Shaping a minibinder for a phage dTMP kinase

Our target is the dTMP kinase of an unclassified Caudoviricetes phage, with this sequence: MSDYNFFAADGLDGCGKSTLLDKINAAFKERGHPVAWVDEPGHYGEHEHLRRIMTDSSVNVDPSDKNMIRTLLMAADRVLSAAGIRKAIAKGNAVLSSRSFMSSVVYQGIVGGQLDLVTKIHQEAGLIFPSIIFVLRVSGETSVRRMTHRGPMDDIEKDVADRANQYAAAYDYAESFVRHISGGKTKVIYLDGEASPDDIFAHAMAHIKEHMGWN

We start from this 70-residue minibinder: MKKEEFAKKMNEFADEYRDKLPKSFRKVIKEFVKSVEKSDDLDDKILDVLQKILLIVIMVFVKKKYKKKQ

The predicted pose of the binder on its target:
């Protein structure tokens, strides 16, 4: 549906987003096709100030208000990025991002109870949406295992894995909201994040080649 | 809006509601405004949207009637 080249990897922490994106970047480099990166959230300049509000532990607000503030500030962060993304596309770059607005649909929206706010703010903010979001599906157990030192899981780690499985289920549910918010411009592709990195890359790259008209 | 108008409005909001906003939040807003003033990449439409979003965030604190704990 979109005629620009903006690709995002999304999913749980530890699902392999950076590995996939690095392989995609290498494939574009091999073909001599320029790439620009987007950080989510951004880590420099104006973006850093918004991140500090989201992480300020001295703010004494209830969880619902924290989730609403995070929804708004993640949207603001994407608004800050939109001009740079449009510039990169106008120069002929493919744009790569680790995470996307789909993360807000999952974390703040479906699980966090702010789905109406996430939907409305992302539709109205003048964003540019990914052409394709690759969701790397892993279990919560795999997510925890990849993010922590190997060893028997304690009760805290089991609770984290159970909560991660809640987010994983929400990623499966999120596709229709992603399609709605983007006005049909974003294609969502689910990949087996438990597979080898080469297999994951091959599947993602097949979709990118189709989008780009590469043979 | 232009960067100068954005800065004026955001500083005015932070000052107007200073008794209802955490000190750390007010400080971060003022630093954000300074960062925006130095940037060449933010157009008027982006600043319009950012101002609206940040005002909503400010009003969450105002309606909650936040009290300083000091």
């Amino acid at each position: 549906m979109s005629d620009y080249n903006f690709f995002a990897a999304d999913g749980l922490d530890g699902c392999g987003k950076s590995t996939l994106l690095d392989k995609i970047n290498a494939a574009f480099k091999e073909r001599g096709h320029p790439v620009a990166w987007v950080d989510e959230p951004g880590h420099y300049g104006e973006h850093e100030h918004l991140r500090r509000i989201m992480t300020d532990s001295s703010v004494n607000v209830d969880p619902s208000d924290k989730n609403m503030i995070r929804t708004l500030l993640m949207a603001a962060d994407r608004v800050l990025s939109a001009a740079g993304i449009r510039k990169a596309i106008a120069k002929g770059n493919a744009v790569l991002s680790s995470r996307s607005f789909m993360s807000s649909v999952v974390y703040q929206g479906i699980v966090g109870g702010q789905l109406d706010l996430v939907t409305k703010i992302h539709q109205e903010a003048g964003l540019i949406f990914p052409s394709i979001i690759f969701v790397l599906r892993v279990s919560g157990e795999t997510s925890v295992r990849r993010m922590t030192h190997r060893g028997p899981m304690d009760d805290i780690e089991k609770d984290v894995a159970d909560r991660a499985n809640q987010y994983a289920a929400a990623y499966d549910y999120a596709e229709s909201f992603v399609r709605h918010i983007s006005g049909g411009k974003t294609k969502v592709i689910y990949l087996d994040g438990e597979a080898s990195p080469d297999d994951i890359f091959a599947h993602a790259m097949a979709h990118i080649k189709e989008h780009m008209g590469w043979n | 809006m232009k960067k100068e108008e954005f800065a004026k409005k955001m500083n005015e909001f932070a000052d107007e509601y200073r008794d209802k906003l955490p000190k750390s939040f007010r400080k971060v807003i003022k630093e954000f405004v300074k960062s925006v003033e130095k940037s060449d990449d933010l157009d008027d439409k982006i600043l319009d949207v950012l101002q609206k979003i940040l005002l909503i965030v400010i009003m969450v604190f105002v309606k909650k009637k936040y009290k300083k704990k000091q």

The site is mostly helical. The target offers a hydrophobic patch that includes L50, I53, I69, L72, A76 and V79, bordered by polar residues such as E46, H49, D65 and E124. The binder meets it with its second and third helices and the nearby loops. Every structure and every effect on binding here comes from computation, not from experiment. Each trial mutates the best binder so far, which we call the working design, and is compared with it.

Trial 1 is P22L/E31A/L54Q. The binder's P22 rests on target V59, its E31 lies against target H49 and pairs with target R52, and its L54 only grazes the target. The prediction is that these mutations make it bind far worse. No reliable pose emerges, so we have no new contacts to read. Losing the salt bridge may matter, but we cannot separate the three changes. We keep the starting design.

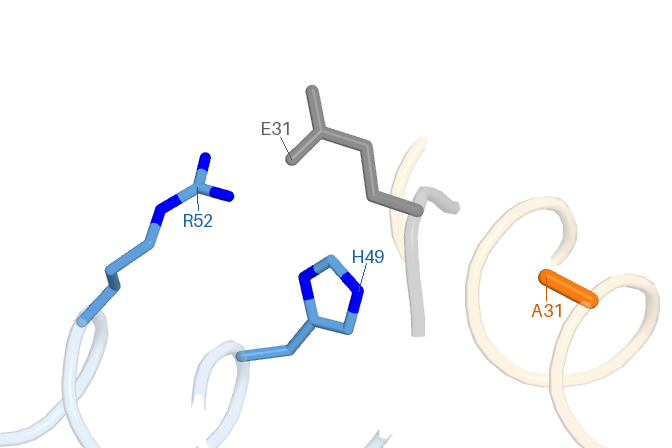
E31A near target H49 and R52, overlaid on the earlier pose, with the old side chain gray, the new one orange and target residues blue. Only one of the repeated predictions is pictured each time, with dashes for its possible hydrogen bonds; the text counts only contacts that most of the models share.

Trial 2 is I29L/F32Y/D41R. The binder's I29 brushes target I53, its F32 sits against target E46, H49 and L50, and its D41 forms a salt bridge with target K87. For this binder, the modelled association is strongly disfavored, and again there is no trustworthy pose. A hydroxyl in a greasy spot could be responsible, as could a reversed charge beside a lysine. We discard the set.

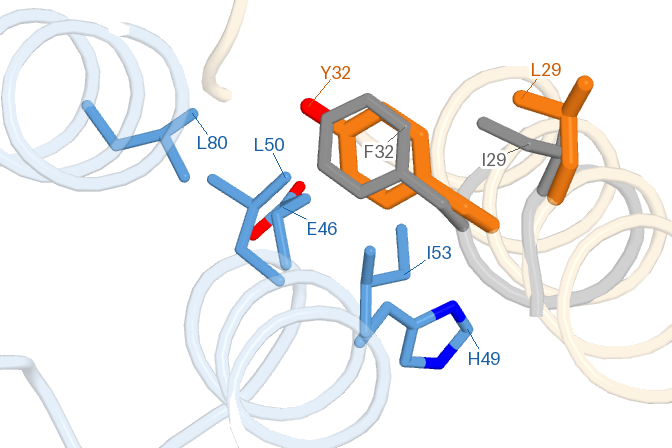
F32Y and I29L, with target E46, H49, L50, I53 and L80.

Trial 3 is S39R/L42F/K64N. In the binder's loop, S39 hydrogen-bonds to target E46, and L42 touches target E46 and L80. The binder's K64 pairs with target D62 and D65. Our model suggests that the combination hinders recognition. The new arginine gains a salt bridge to E46, but the phenylalanine keeps only L80, and the asparagine trades both salt bridges for a hydrogen bond to D65 and contact with target V61. The losses may outweigh the gain, and we stay with the starting design.

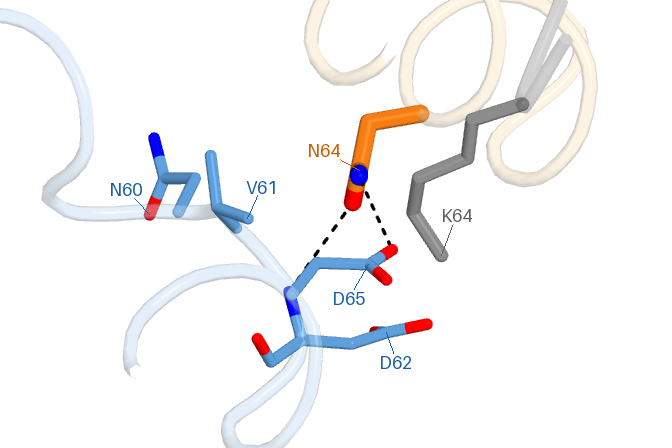
K64N, with target N60, V61, D62 and D65.

Trial 4 is F32L/V49H/K52R. The binder's F32 lies on target E46, H49 and L50, its V49 touches target V79 and A125, and its K52 has no steady partner. When these mutations are applied, predicted binding strengthens greatly. The leucine only skims the target, the histidine keeps the valine's contacts and adds target G126, and the arginine forms a salt bridge with target E124. The whole pose also shifts, taking binder F25 from target I53 to I69. Perhaps the smaller residue at 32 lets the helices settle while the arginine holds one edge, though we cannot credit any one mutation. This becomes the working design.

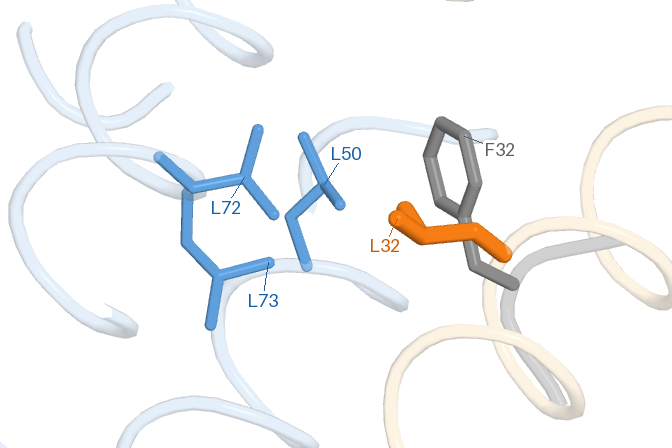
F32L near target L50, L72 and L73, with the old binder overlaid on the new pose.

Trial 5 is F25K/L32K/F61Q. The binder's F25 now rests on target I69 and L72, its L32 lightly touches the hydrophobic patch, and its F61 lies against target D65 and M68. For this variant, predicted affinity falls steeply, and no dependable pose is found. Three nonpolar side chains have turned polar, and burying two lysines against leucines and isoleucines would probably be costly. We keep none of them.

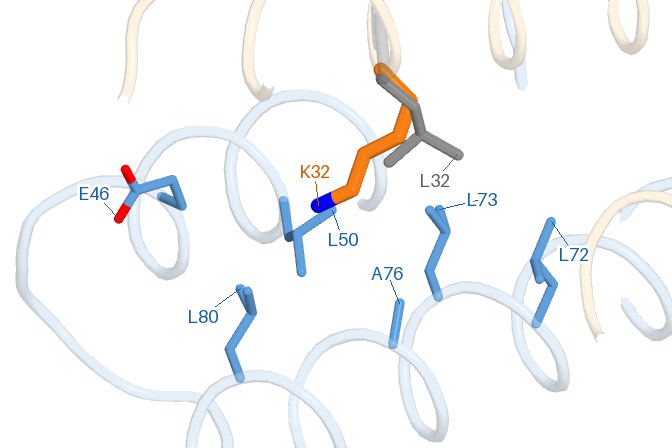
L32K overlaid on the earlier pose, with target E46, L50, L72, L73, A76 and L80.

Trial 6 is F61L alone, replacing the binder's ring against target D65 and M68. The computed verdict is much weaker binding. The leucine still touches M68 but loses D65, and on the other helix binder S24 and V28 let go of target V59. Being hydrophobic is evidently not enough here, and the ring's size and flat face probably help seat the binder. F61 stays.

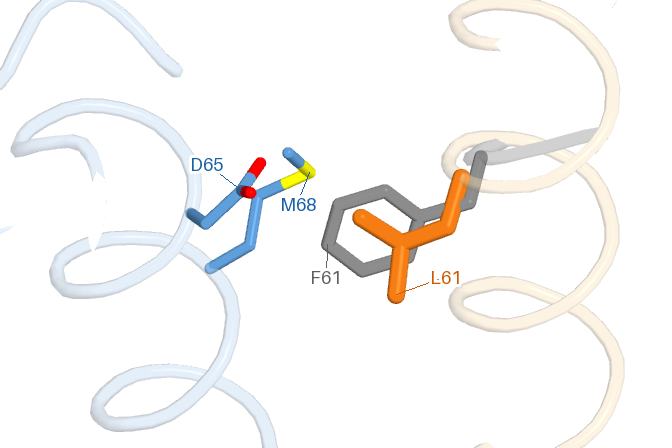
F61L, with target D65 and M68.

Trial 7 is L32F/K34L/V60W. The binder's L32 skims target L50, I53, L72 and L73, its K34 has no steady contact, and its V60 just reaches target M68 and L117. With these mutations, the predicted association is much less favorable. The phenylalanine returns to target E46, H49 and L50, the tryptophan covers target D65, M68 and I69, and the new leucine finds no partner. The pose shifts, with binder F25 back on target I53. The added bulk may push the binder toward its starting arrangement, so more contact at the mutated positions need not mean a better fit. We drop all three.

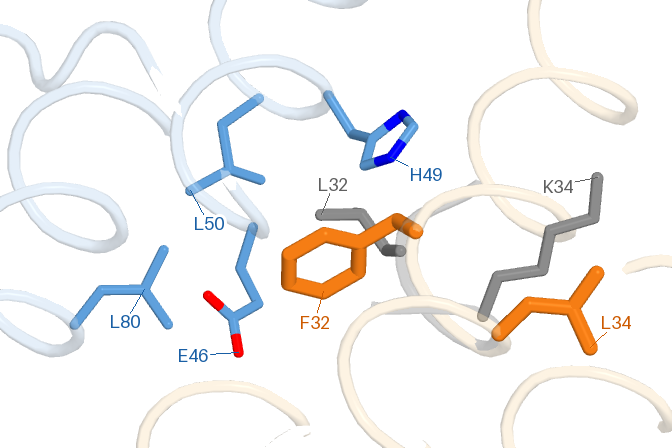
L32F and K34L near target E46, H49, L50 and L80, with the old binder overlaid on the new pose.

Trial 8 is L42Q, at a binder loop residue that leans on target E46. Our model suggests that it impairs recognition. The glutamine makes no steady contact with the target. Leucine probably fills this corner against the nonpolar stem of the glutamate, whereas an amide may prefer water. We retain L42.

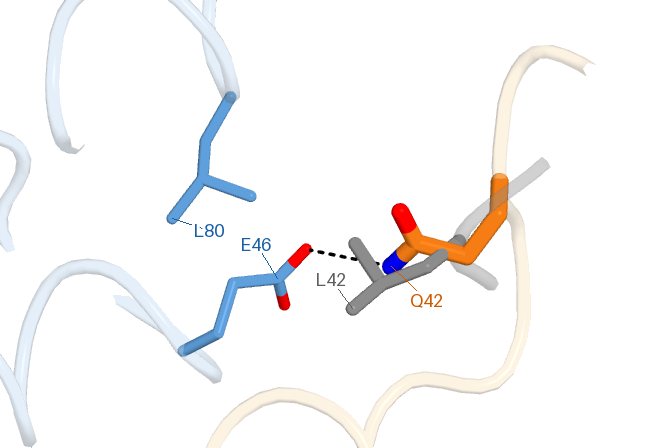
L42Q, with target E46 and L80.

Trial 9 is E31M/I56S/K68D. The binder's E31 hydrogen-bonds to target H49 and touches target I53, its I56 nestles against target K120, I121 and E124, and its K68 has no steady contact. With these changes, the hold on the target is expected to weaken sharply. No convincing pose remains. The lost hydrogen bond and the lost isoleucine packing are both plausible causes, and the working design stands.

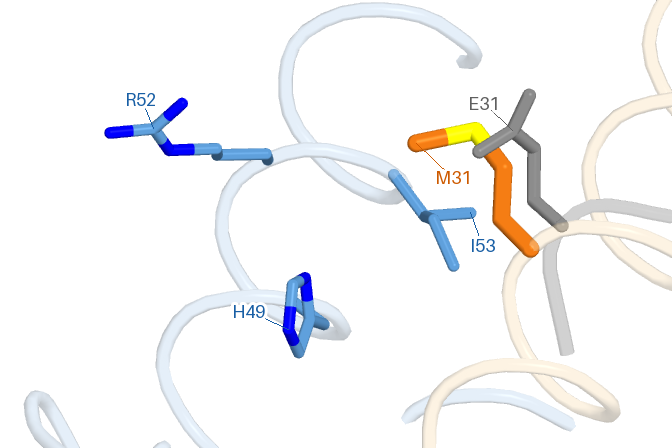
E31M, with target H49, R52 and I53.

Trial 10 is K34N, at a binder position with no steady target contact. For this variant, predicted affinity stays about level. The asparagine finds no partner either, which fits one exposed polar residue replacing another. Binder R52 picks up a hydrogen bond to the backbone of target E124, without evident benefit. We keep the lysine.

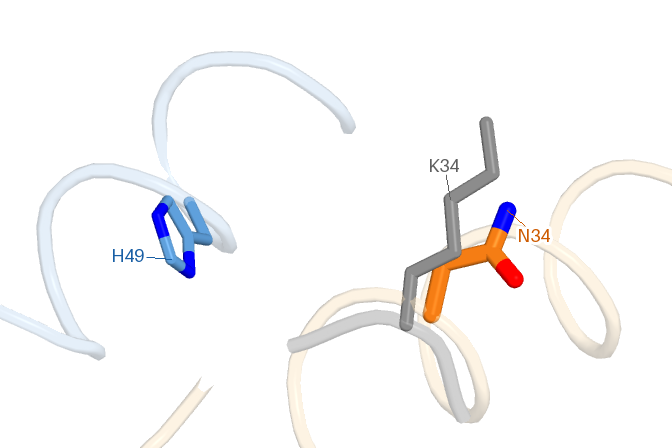
K34N, with target H49.

Trial 11 is L54K/F61H/K68E. The binder's L54 touches target L72, its F61 covers target D65 and M68, and its K68 still has no steady partner. The mutations are predicted to make binding far poorer, and the binder cannot be placed reliably. A charge beside L72 looks unfavorable, and histidine is smaller and more polar than the phenylalanine that mattered in trial 6. Either could explain the result, and we reject the set.

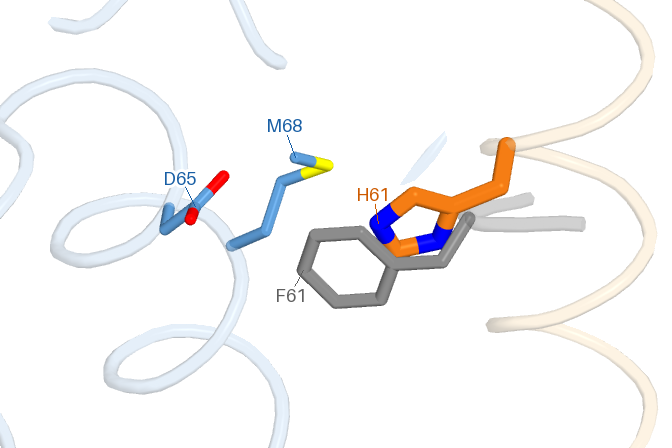
F61H overlaid on the earlier pose, with target D65 and M68.

Trial 12 is R52Q, changing the binder arginine that lies along target E124 and forms a salt bridge with it. For the binder carrying glutamine, the computed association is heavily disfavored. This one change leaves no credible pose, which suggests that the charge pair anchors the arrangement. The starting lysine made no steady contact here, albeit in a different pose, so arginine's reach and shape may count along with its charge. R52 stays.

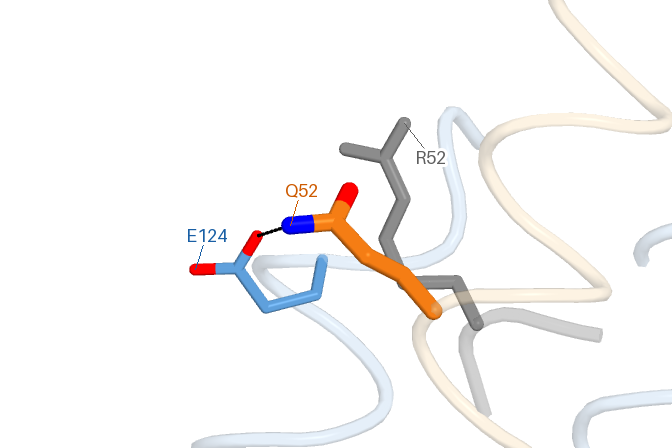
R52Q, with target E124.

Trial 13 is S35M. The binder's serine touches target H49 and hydrogen-bonds to it. Our model suggests that the mutation enhances recognition. The methionine gives up the hydrogen bond but spreads across target E46, H49 and L50, while binder V28 gains target I53 and binder K34 reaches target H49. These are the three residues F32 once covered, and a flexible side chain a helical turn away seems to cover them without upsetting the pose. We carry S35M into the working design.

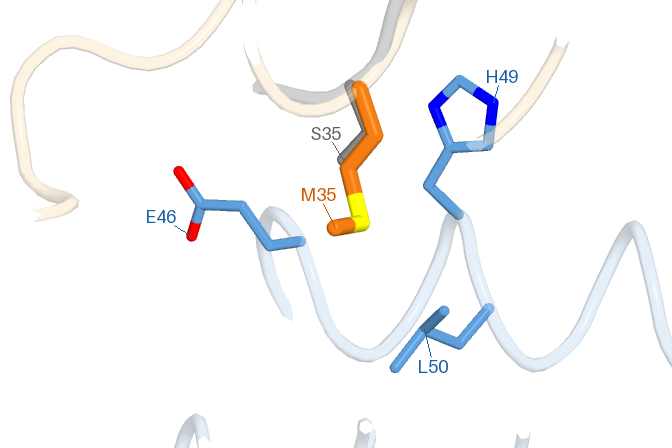
S35M, with target E46, H49 and L50.

Trial 14 is D41T. In the current pose, the binder's D41 sits close to the like charge of target E46. When threonine replaces it, predicted binding remains about the same. The repulsion gives way to a hydrogen bond with E46, yet nothing clear is gained, perhaps because water already screens the charges at this edge. We leave D41 in place.

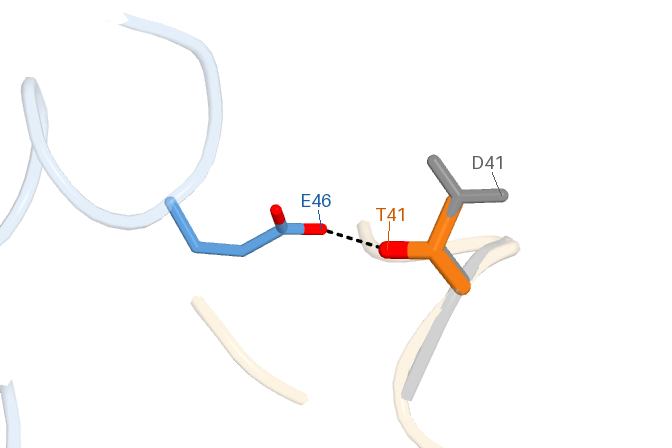
D41T, with target E46.

Trial 15 is S24A/E31Q/L54T. The binder's S24 touches target V59, its E31 hydrogen-bonds to target H49 and rests on target I53, and its L54 now only grazes target L72. For this variant, expected affinity holds roughly steady. Each replacement keeps its predecessor's contacts. That suggests position 31 can do without its charge when the hydrogen bonding survives, and that position 54 tolerates a small neutral residue. The working design is unchanged.

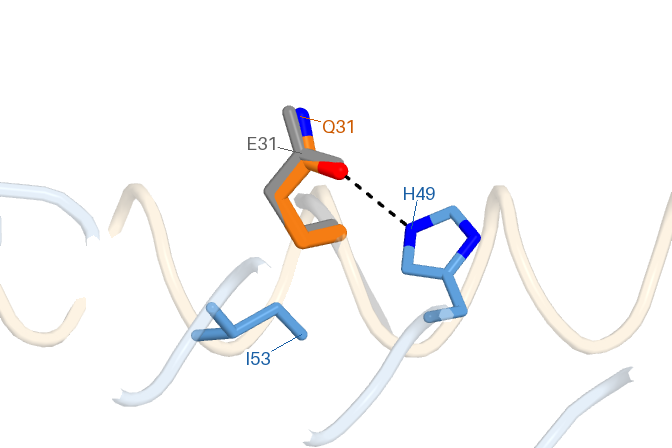
E31Q, with target H49 and I53.

Trial 16 is D48T, at a residue of the binder's third helix with no steady target contact. The prediction is that it binds essentially no differently. The threonine also stays clear of the target, so there is probably little to gain or lose. We keep D48.

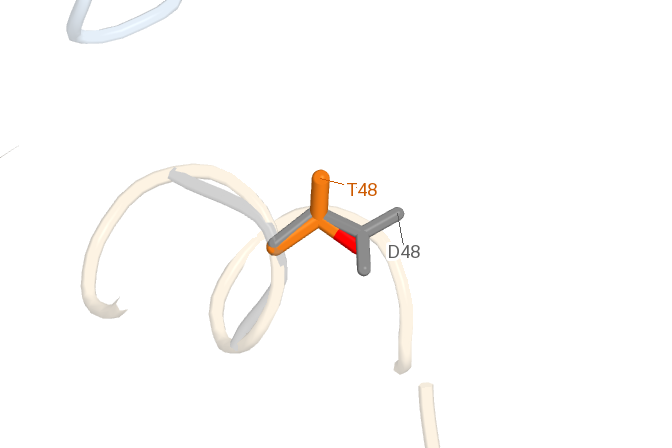
D48T, with no target residue close enough to be drawn.

Trial 17 is I46T, where the binder's isoleucine makes only glancing contact with target V79 and L80. For this binder, the modelled association is on par with the working design. The threonine brushes the same residues and target A83. Such light contact probably asks little of the side chain, and we keep I46.

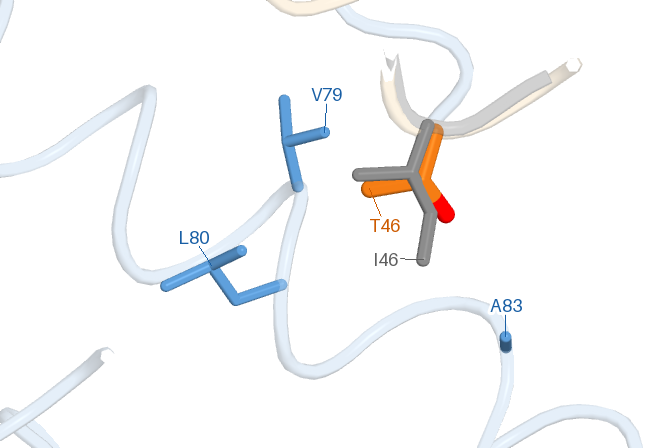
I46T, with target V79, L80 and A83.

The best design overall is therefore the one from trial 13, carrying F32L/S35M/V49H/K52R. It has a confidently modelled interface and is predicted to bind far better than the starting design. Here is its sequence: MKKEEFAKKMNEFADEYRDKLPKSFRKVIKELVKMVEKSDDLDDKILDHLQRILLIVIMVFVKKKYKKKQ

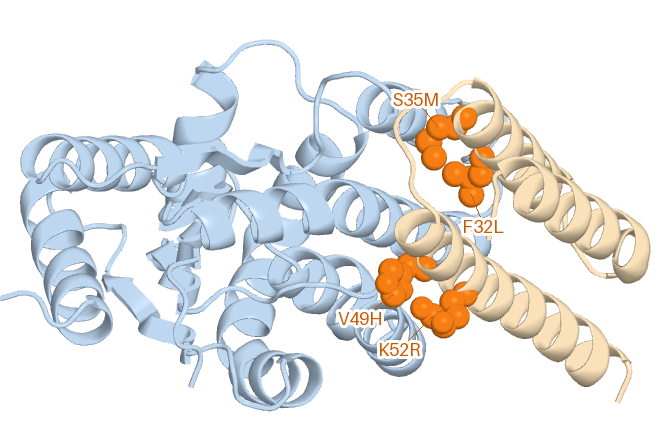
The whole final complex, with the target pale blue, the binder pale orange and the side chains that differ from the start as orange spheres.

So what does this target want? The predictions favor a hydrophobic center, with binder F25, V28, L50, I53, I56 and V57 covering the patch around target I69, L72, A76 and I121, although that rests mainly on modelled contacts. Single mutations give firmer support to four binder positions: arginine at 52 to pair with target E124, phenylalanine at 61 against target D65 and M68, methionine at 35 across target E46, H49 and L50, and leucine at 42 beside target E46. Leucine at 32 and histidine at 49 belong to the favored pose, but were never tested alone. Around the rim, the model keeps a hydrogen-bonding residue at binder position 31 for target H49, and binder K27 and K64 paired with target D56 and D65.

The predictions argue against neutralizing binder position 52, shrinking 61 or making 42 polar. Less certainly, since those mutations came in groups, they argue against charges in the hydrophobic center and large rings at 32 and 60. Binder positions 24, 34, 41, 46, 48 and 54 accept the small or polar replacements seen in the level trials, with no clear predicted gain.